Side-chain replacements in a nanobody against a DsrE family protein

The target is a DsrE family protein from Thermococcaceae. The site considered here spans helices, strands and loops, with many charged side chains around a short glycine-lysine-leucine stretch.

Target sequence: MVKALVIISSEDEKALVGFMWATNALKYKWVEDVEVILFGPIERNIAEGDRKFLQWIEKLRELGKLPLSCKRIAEDGGFAVKLEKYTRVEYVGKIIADYLEKGYVPMTF

Starting nanobody sequence: QVQLQESGGGLVQPGGSLRLSCAASGFISNILYMYWVRQAPEKGLEWVSTILLDNGNTLYKDSVKGRFTVSRDNAKNTLYLQMNSLKPEDAAQYYCAASVRTDSGSHPYRGQGTQVTVSS

Structure prediction before any mutation:
Amino acid sequence: MVKALVIISSEDEKALVGFMWATNALKYKWVEDVEVILFGPIERNIAEGDRKFLQWIEKLRELGKLPLSCKRIAEDGGFAVKLEKYTRVEYVGKIIADYLEKGYVPMTF
Amino acid sequence: QVQLQESGGGLVQPGGSLRLSCAASGFISNILYMYWVRQAPEKGLEWVSTILLDNGNTLYKDSVKGRFTVSRDNAKNTLYLQMNSLKPEDAAQYYCAASVRTDSGSHPYRGQGTQVTVSS
């Protein structure tokens, strides 16, 4: 059974597809597990409270998943404190590598 | 491997307060965060609040922000939800939950819940 690592970087319709797939895959058990990492431009949109993305983060929280955002990008952009209101914020480089070592299949959006 | 036991539910009038408790036991060293979800009759689960165990940061659903406070007593491994200014729409079965890091990913554990009823 597949374990997916959904990495969402974009700030457009591709990002919404990533959220939708991750949420539905967990809800309907299409795969064994999904972990969600926010890694790129999307992080500012989340920090600024963009409702089109936040609604999906709320659905993920209901499923027991709190997305992980890249701390480096948030610090460089000056929005880490705001982003912590919505997600975990950590240095994700090694965390991504650790998931790949555990056999997670990466999917990028 | 983690056991969660909620308590503190009951009947209150609109505007009243309750404090929910959740005792965590078993193998708790890998808990990443603890959270509250609720379910009203014939409705889906609704996330309410989360506390991160590593730094103490708290997150709230917009509709409860300013009225509910999540906290944790690290010495007792107990999660609390202080609910003030309760409204009829807050009536639900409240579940304590934990996300636990395992070799196969993060895994949610959830208690059996405690009932909150808001009526005059």

Residues are numbered sequentially along each chain, without an antibody numbering scheme, and CDR1, CDR2 and CDR3 are the nanobody's variable loops. Every structure and binding effect described here comes from computation, not from measurement at the bench. Each variant is built on the best design so far, the incumbent, and compared with it. The starting nanobody is the first incumbent.

Problem: Binder residue L32, in CDR1, only grazes target R88. If we swap in L32W, is the nanobody predicted to hold on any differently?

Solution: Yes, it is predicted to lose some hold, so leucine stays. The variant cannot be placed reliably on the target, which leaves no new contacts to inspect. Tryptophan may simply be too bulky for this position.

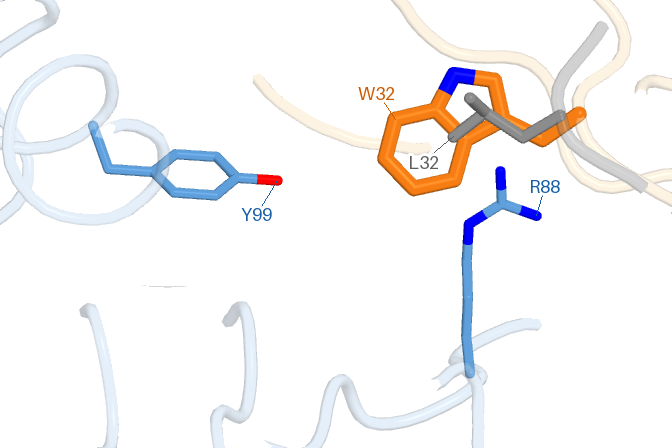
L32W with target R88 and Y99, showing the old side chain in gray, the new one in orange and target residues in blue. Each close-up shows one of several predicted models, with close polar atoms joined by dashes; a bond that most other predictions lack is treated as absent in the text.

Problem: R101, in the binder's CDR3, puts a positive charge near another on target R88. Would R101Q count as an affinity-maturing replacement?

Solution: No, predicted affinity stays about flat, and the incumbent keeps R101. Glutamine removes the like-charge pairing but finds no lasting contact of its own, while binder K61 gains a salt bridge to target E58. The apparent repulsion probably costs little.

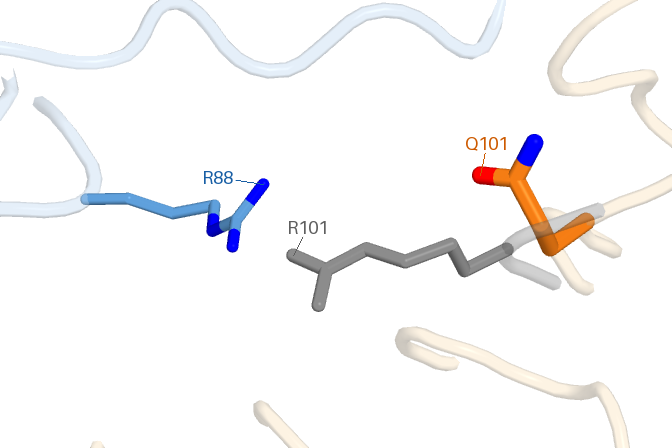
R101Q shown with target R88.

Problem: Y35, in the binder's CDR1, rests against target G64. The claim is that Y35K and the incumbent bind about equally. True or false?

Solution: False; the variant is predicted to bind far worse and is dropped. No trustworthy bound structure emerges. Glycine leaves the target's backbone accessible, and a flat ring plausibly covers that surface much better than a flexible, charged lysine.

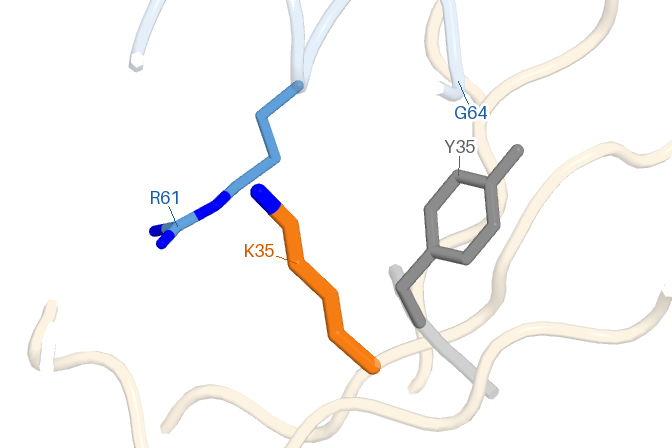
Y35K shown with target R61 and G64.

Problem: T50, in the binder's CDR2, makes only glancing contact with target L66. Does T50V change the nanobody's grip?

Solution: Yes, the computed grip is much weaker, and threonine stays. The variant has no dependable placement, and the faint original contact does not explain so large a loss. Valine is nearly the same size as threonine, so the hydroxyl may matter, perhaps within the nanobody itself.

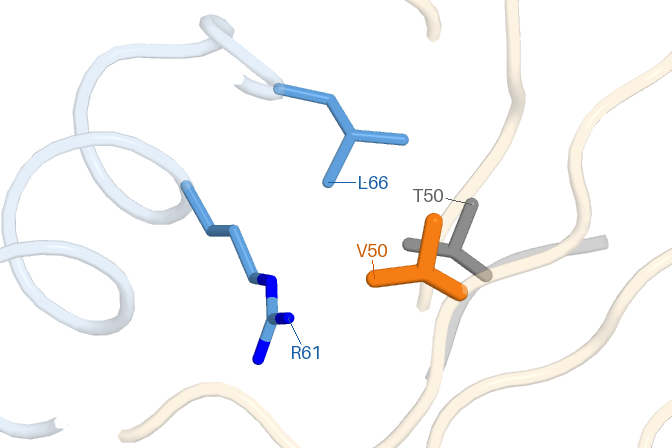
T50V shown with target R61 and L66.

Problem: L59, in the binder's CDR2, lies against target L66 and K85. Would L59Y mature affinity?

Solution: Yes, predicted affinity rises sharply, and this variant becomes the incumbent. Tyrosine keeps the old partners and also reaches target R61, Y86 and T87. Elsewhere, binder Y33 gains contact with target G64 and K65, including a hydrogen bond to the latter's backbone, and binder D54 no longer sits near the like charge of target E90. The larger ring probably fills space that leucine leaves open and helps its neighbors settle.

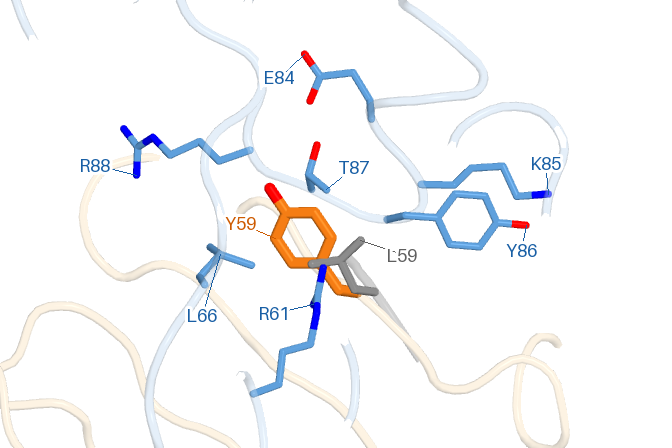
L59Y shown with target R61, L66 and E84 through R88.

Problem: Y33, in the binder's CDR1, now lies along target G64, K65 and L66 and hydrogen bonds to their backbone. The claim is that Y33F binds about as well as the incumbent. True or false?

Solution: False; the variant is predicted to bind better, so the incumbent now carries L59Y+Y33F. Phenylalanine covers the same residues without the hydrogen bonds. The ring seems to be what counts. A buried hydroxyl must give up its bonds to water, and its bonds to the target may not repay that cost here.

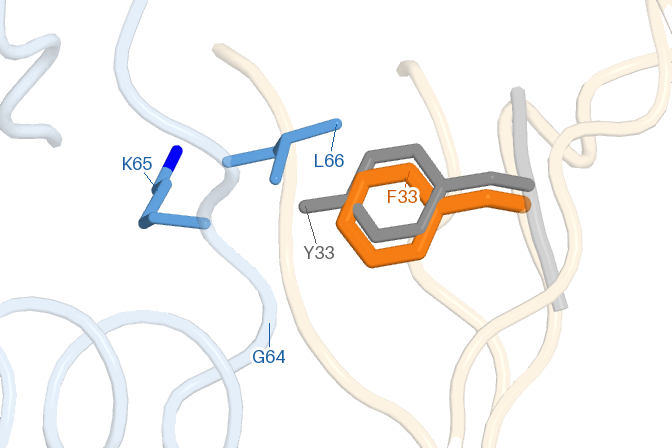
Y33F shown with target G64, K65 and L66.

Problem: In this incumbent, S104 of CDR3 leans on target E32. If we swap in S104D, does the nanobody hold on any differently?

Solution: Yes, its predicted hold weakens, and serine stays. Aspartate still touches target E32, but now brings a negative charge up against another. Repulsion is the likely cause.

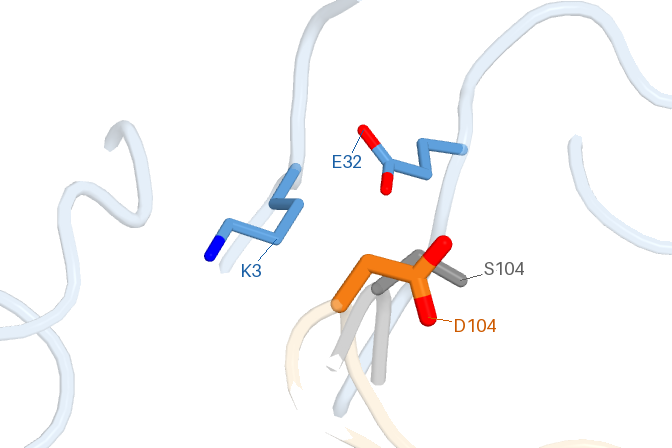
S104D shown with target K3 and E32.

Problem: S104G removes the same binder serine's side chain, which sits against target E32. Is this an affinity-maturing replacement?

Solution: No, it erodes predicted affinity severely and is not kept. Glycine leaves target E32 and only brushes target Y99, K102 and Y104. Nearby backbone hydrogen bonds shift: binder G105 gains one to target Y104, and binder S106 trades target D33 for E35. A more flexible loop may be slipping into a less useful arrangement.

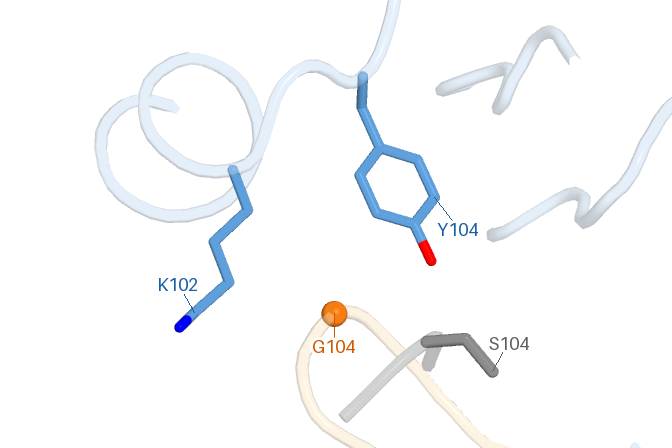
S104G shown with target K102 and Y104, with the old binder laid onto the new pose.

Problem: In the current incumbent, Y59 of CDR2 contacts target L66, K85 and Y86. The claim is that Y59F leaves binding about the same. True or false?

Solution: False; modelled binding is worse, so tyrosine stays. Phenylalanine touches the same residues, so the contacts do not explain the loss. The hydroxyl may suit the polar surroundings here, in contrast to binder position 33, where the same replacement is favored.

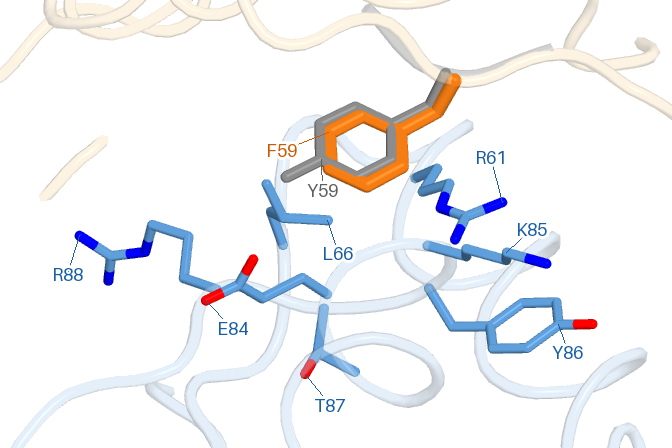
Y59F shown with target R61, L66 and E84 through R88.

Problem: L52, in the binder's CDR2, nestles against target L66 and R88. Does L52Y alter the nanobody's hold?

Solution: Yes, the computed hold is weaker, and leucine remains. Tyrosine keeps the same partners, but binder L45 loses contact with target E62 and binder S106 loses a hydrogen bond to target K65. Binder K61 also approaches the like charge of target R51. The larger ring may nudge the whole interface, at a cost that a new backbone hydrogen bond from binder W47 to target E62 does not cover.

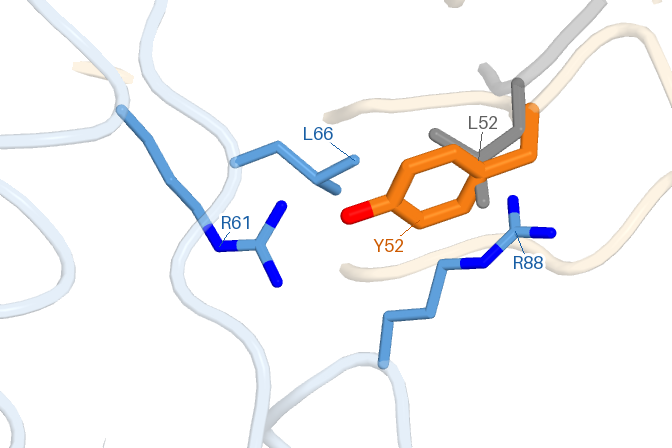
L52Y shown with target R61, L66 and R88.

Problem: D54, in the incumbent's CDR2, forms a salt bridge with target R88. Would D54Y be considered affinity-maturing?

Solution: No, predicted affinity falls steeply, and aspartate stays. The variant yields no reliable complex. A neutral tyrosine cannot supply the salt bridge, and its bulk may add to the problem.

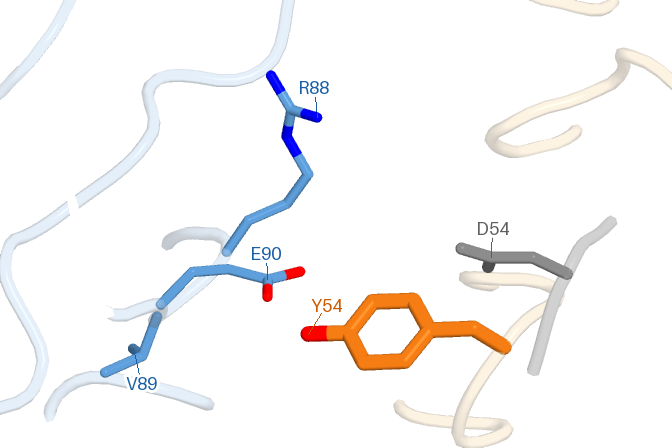
D54Y shown with target R88, V89 and E90.

Problem: G105, in the binder's CDR3, lightly touches target D33 and Y104. The claim is that G105R and the incumbent bind about equally. True or false?

Solution: False; the variant is expected to bind far worse and is set aside. Its position on the target is too uncertain to read contacts from. Although arginine could in principle pair with target D33, the loop may need glycine's small size or its unusual backbone angles.

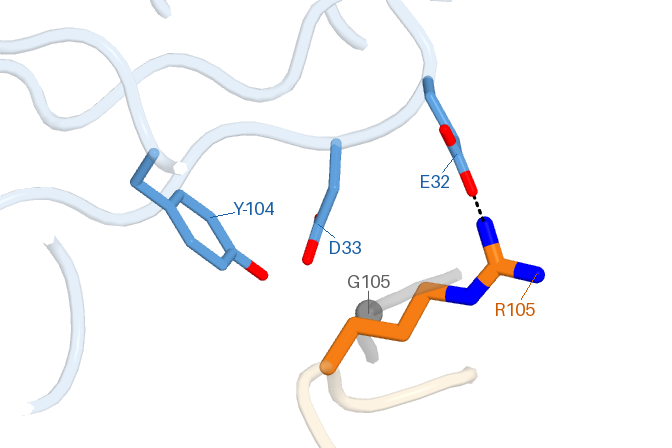
G105R shown with target E32, D33 and Y104.

Problem: F33, in the binder's CDR1, covers target G64, K65 and L66. If we swap in F33N, does the grip change?

Solution: Yes, the predicted grip is far weaker, and phenylalanine stays. No convincing bound arrangement appears. Asparagine is small and polar, so it probably cannot provide the broad surface that either aromatic residue lays over this target loop.

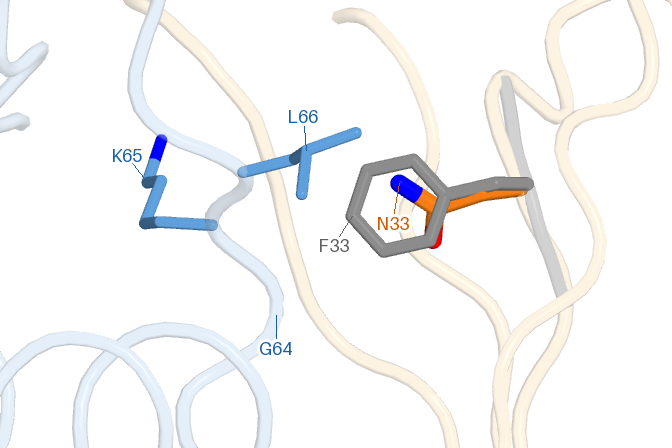
F33N shown with target G64, K65 and L66, with the variant laid onto the earlier design's pose.

Problem: S106, in the binder's CDR3, hydrogen bonds to target D33 and K65 through its backbone, and to target E35 and K65 through its side chain. Would S106E mature affinity?

Solution: No, computed affinity erodes badly, so serine is kept. Glutamate retains the backbone bond to target K65 and gains a salt bridge to target R88, but presses against the negative target E35 and loses serine's other hydrogen bonds. Among the changes elsewhere, binder D54 loses its own bridge to that arginine. The new salt bridge thus looks like a mere exchange, paid for with repulsion and lost bonds.

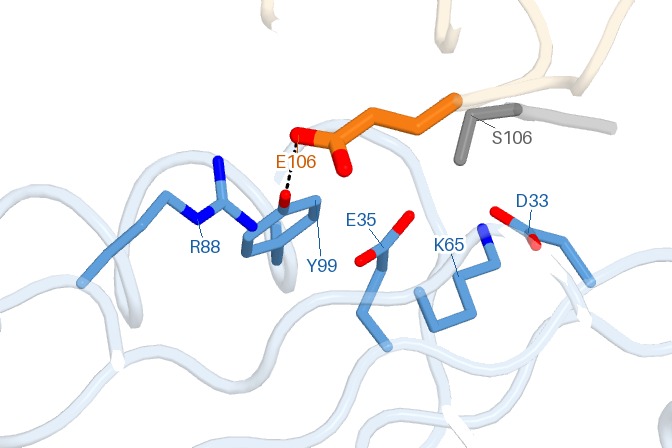
S106E shown with target D33, E35, K65, R88 and Y99.

Problem: S106D puts a shorter acid in place of the same binder serine, the partner of target D33, E35 and K65. The claim is that binding stays about equal. True or false?

Solution: False; predicted binding is far worse, and the incumbent stands. Of serine's hydrogen bonds, only the backbone one to target K65 survives, and aspartate sits near target E35. Binder Y35 also loses its hydrogen bond to the backbone of target G64. Acids of both lengths fare poorly, which suggests that this spot needs a small, neutral hydrogen bond donor.

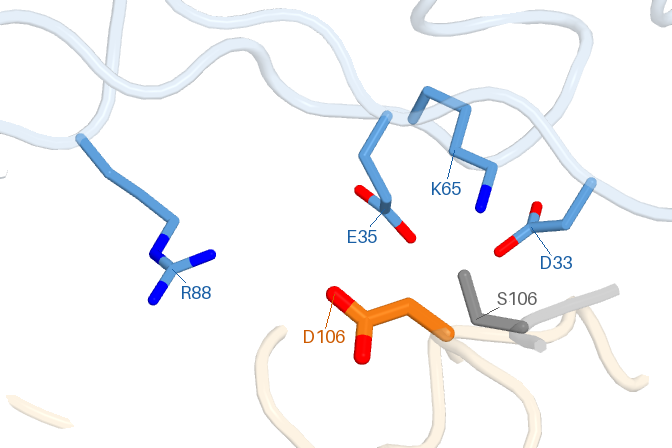
S106D shown with target D33, E35, K65 and R88.

Problem: Binder L52 touches target L66 and R88 from CDR2. Does swapping in its isomer, L52I, change how the nanobody holds on?

Solution: Yes, the modelled hold is much weaker, and leucine stays. Isoleucine keeps target L66 but loses R88, and binder L45 comes away from target E62, although binder Y59 gains a hydrogen bond to the backbone of target T87. Isoleucine branches closer to the backbone than leucine does. Taken with L52Y, this suggests that exact shape matters here beyond hydrophobicity.

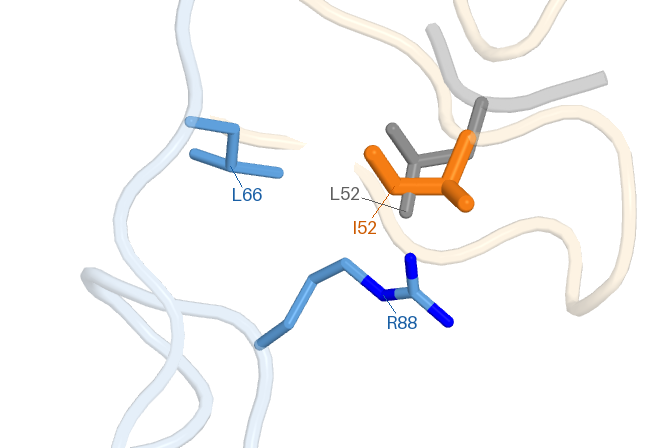
L52I shown with target L66 and R88.

Problem: Y59, in the binder's CDR2, sets its ring against target L66, K85 and Y86. Would Y59A count as affinity-maturing?

Solution: No, it greatly erodes predicted affinity and is not carried forward. Alanine only skims target R61 and K85. Binder L45, L52 and S104 also lose contact with target E62, R88 and E32, respectively, despite new backbone hydrogen bonds elsewhere. A methyl group probably leaves a gap where the ring was.

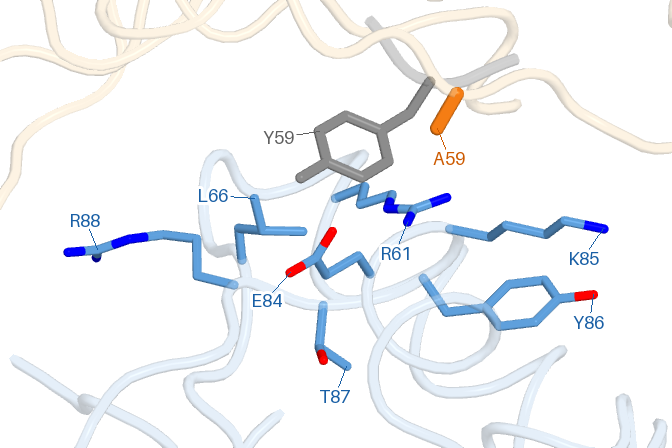
Y59A shown with target R61, L66 and E84 through R88.

The best design of the series is L59Y+Y33F. It is predicted to bind far better than the start, though confidence in its modelled interface is only moderate.

Final sequence: QVQLQESGGGLVQPGGSLRLSCAASGFISNILFMYWVRQAPEKGLEWVSTILLDNGNTYYKDSVKGRFTVSRDNAKNTLYLQMNSLKPEDAAQYYCAASVRTDSGSHPYRGQGTQVTVSS

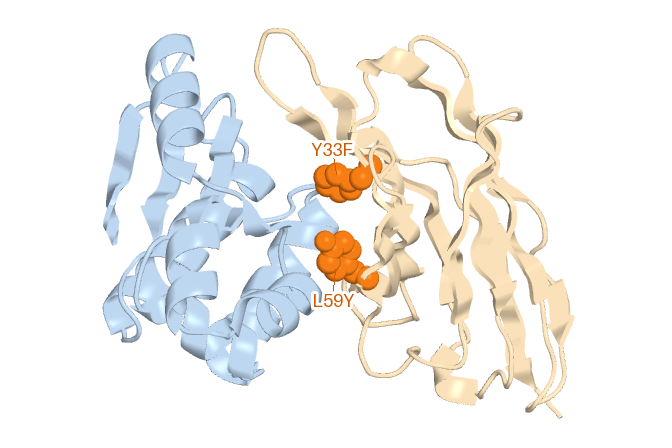
The final complex, with the target in pale blue, the binder in pale orange and the side chains from L59Y+Y33F as orange spheres.

So what does this target want from a binder? The predictions favor aromatic cover over the target loop from G64 to L66. On the binder, that means phenylalanine at 33, tyrosine at 35, and tyrosine at 59, where the ring extends to target K85 and Y86. Hydroxyls need judging site by site, since the computed preference is to omit one at binder position 33 and keep one at 59, and possibly on T50. Binder position 52 does best as leucine, against target L66 and R88.

Around that core, the predictions favor well-matched polar residues: binder D54 opposite target R88, and a compact S104, G105 and S106 in CDR3 beside target E32, D33 and E35. The framework also takes part in the final model, with binder V37, L45 and W47 against target E62, and binder K61 and D62 bridging to target E58 and R51, respectively, though no variant tests those positions.

The predictions argue against acids at binder positions 104 and 106, glycine at 104, large side chains at 32, 54 and 105, and loss of the rings at 33, 35 and 59. Even replacements as mild-looking as T50V and L52I deserve caution, because both carry a large predicted cost.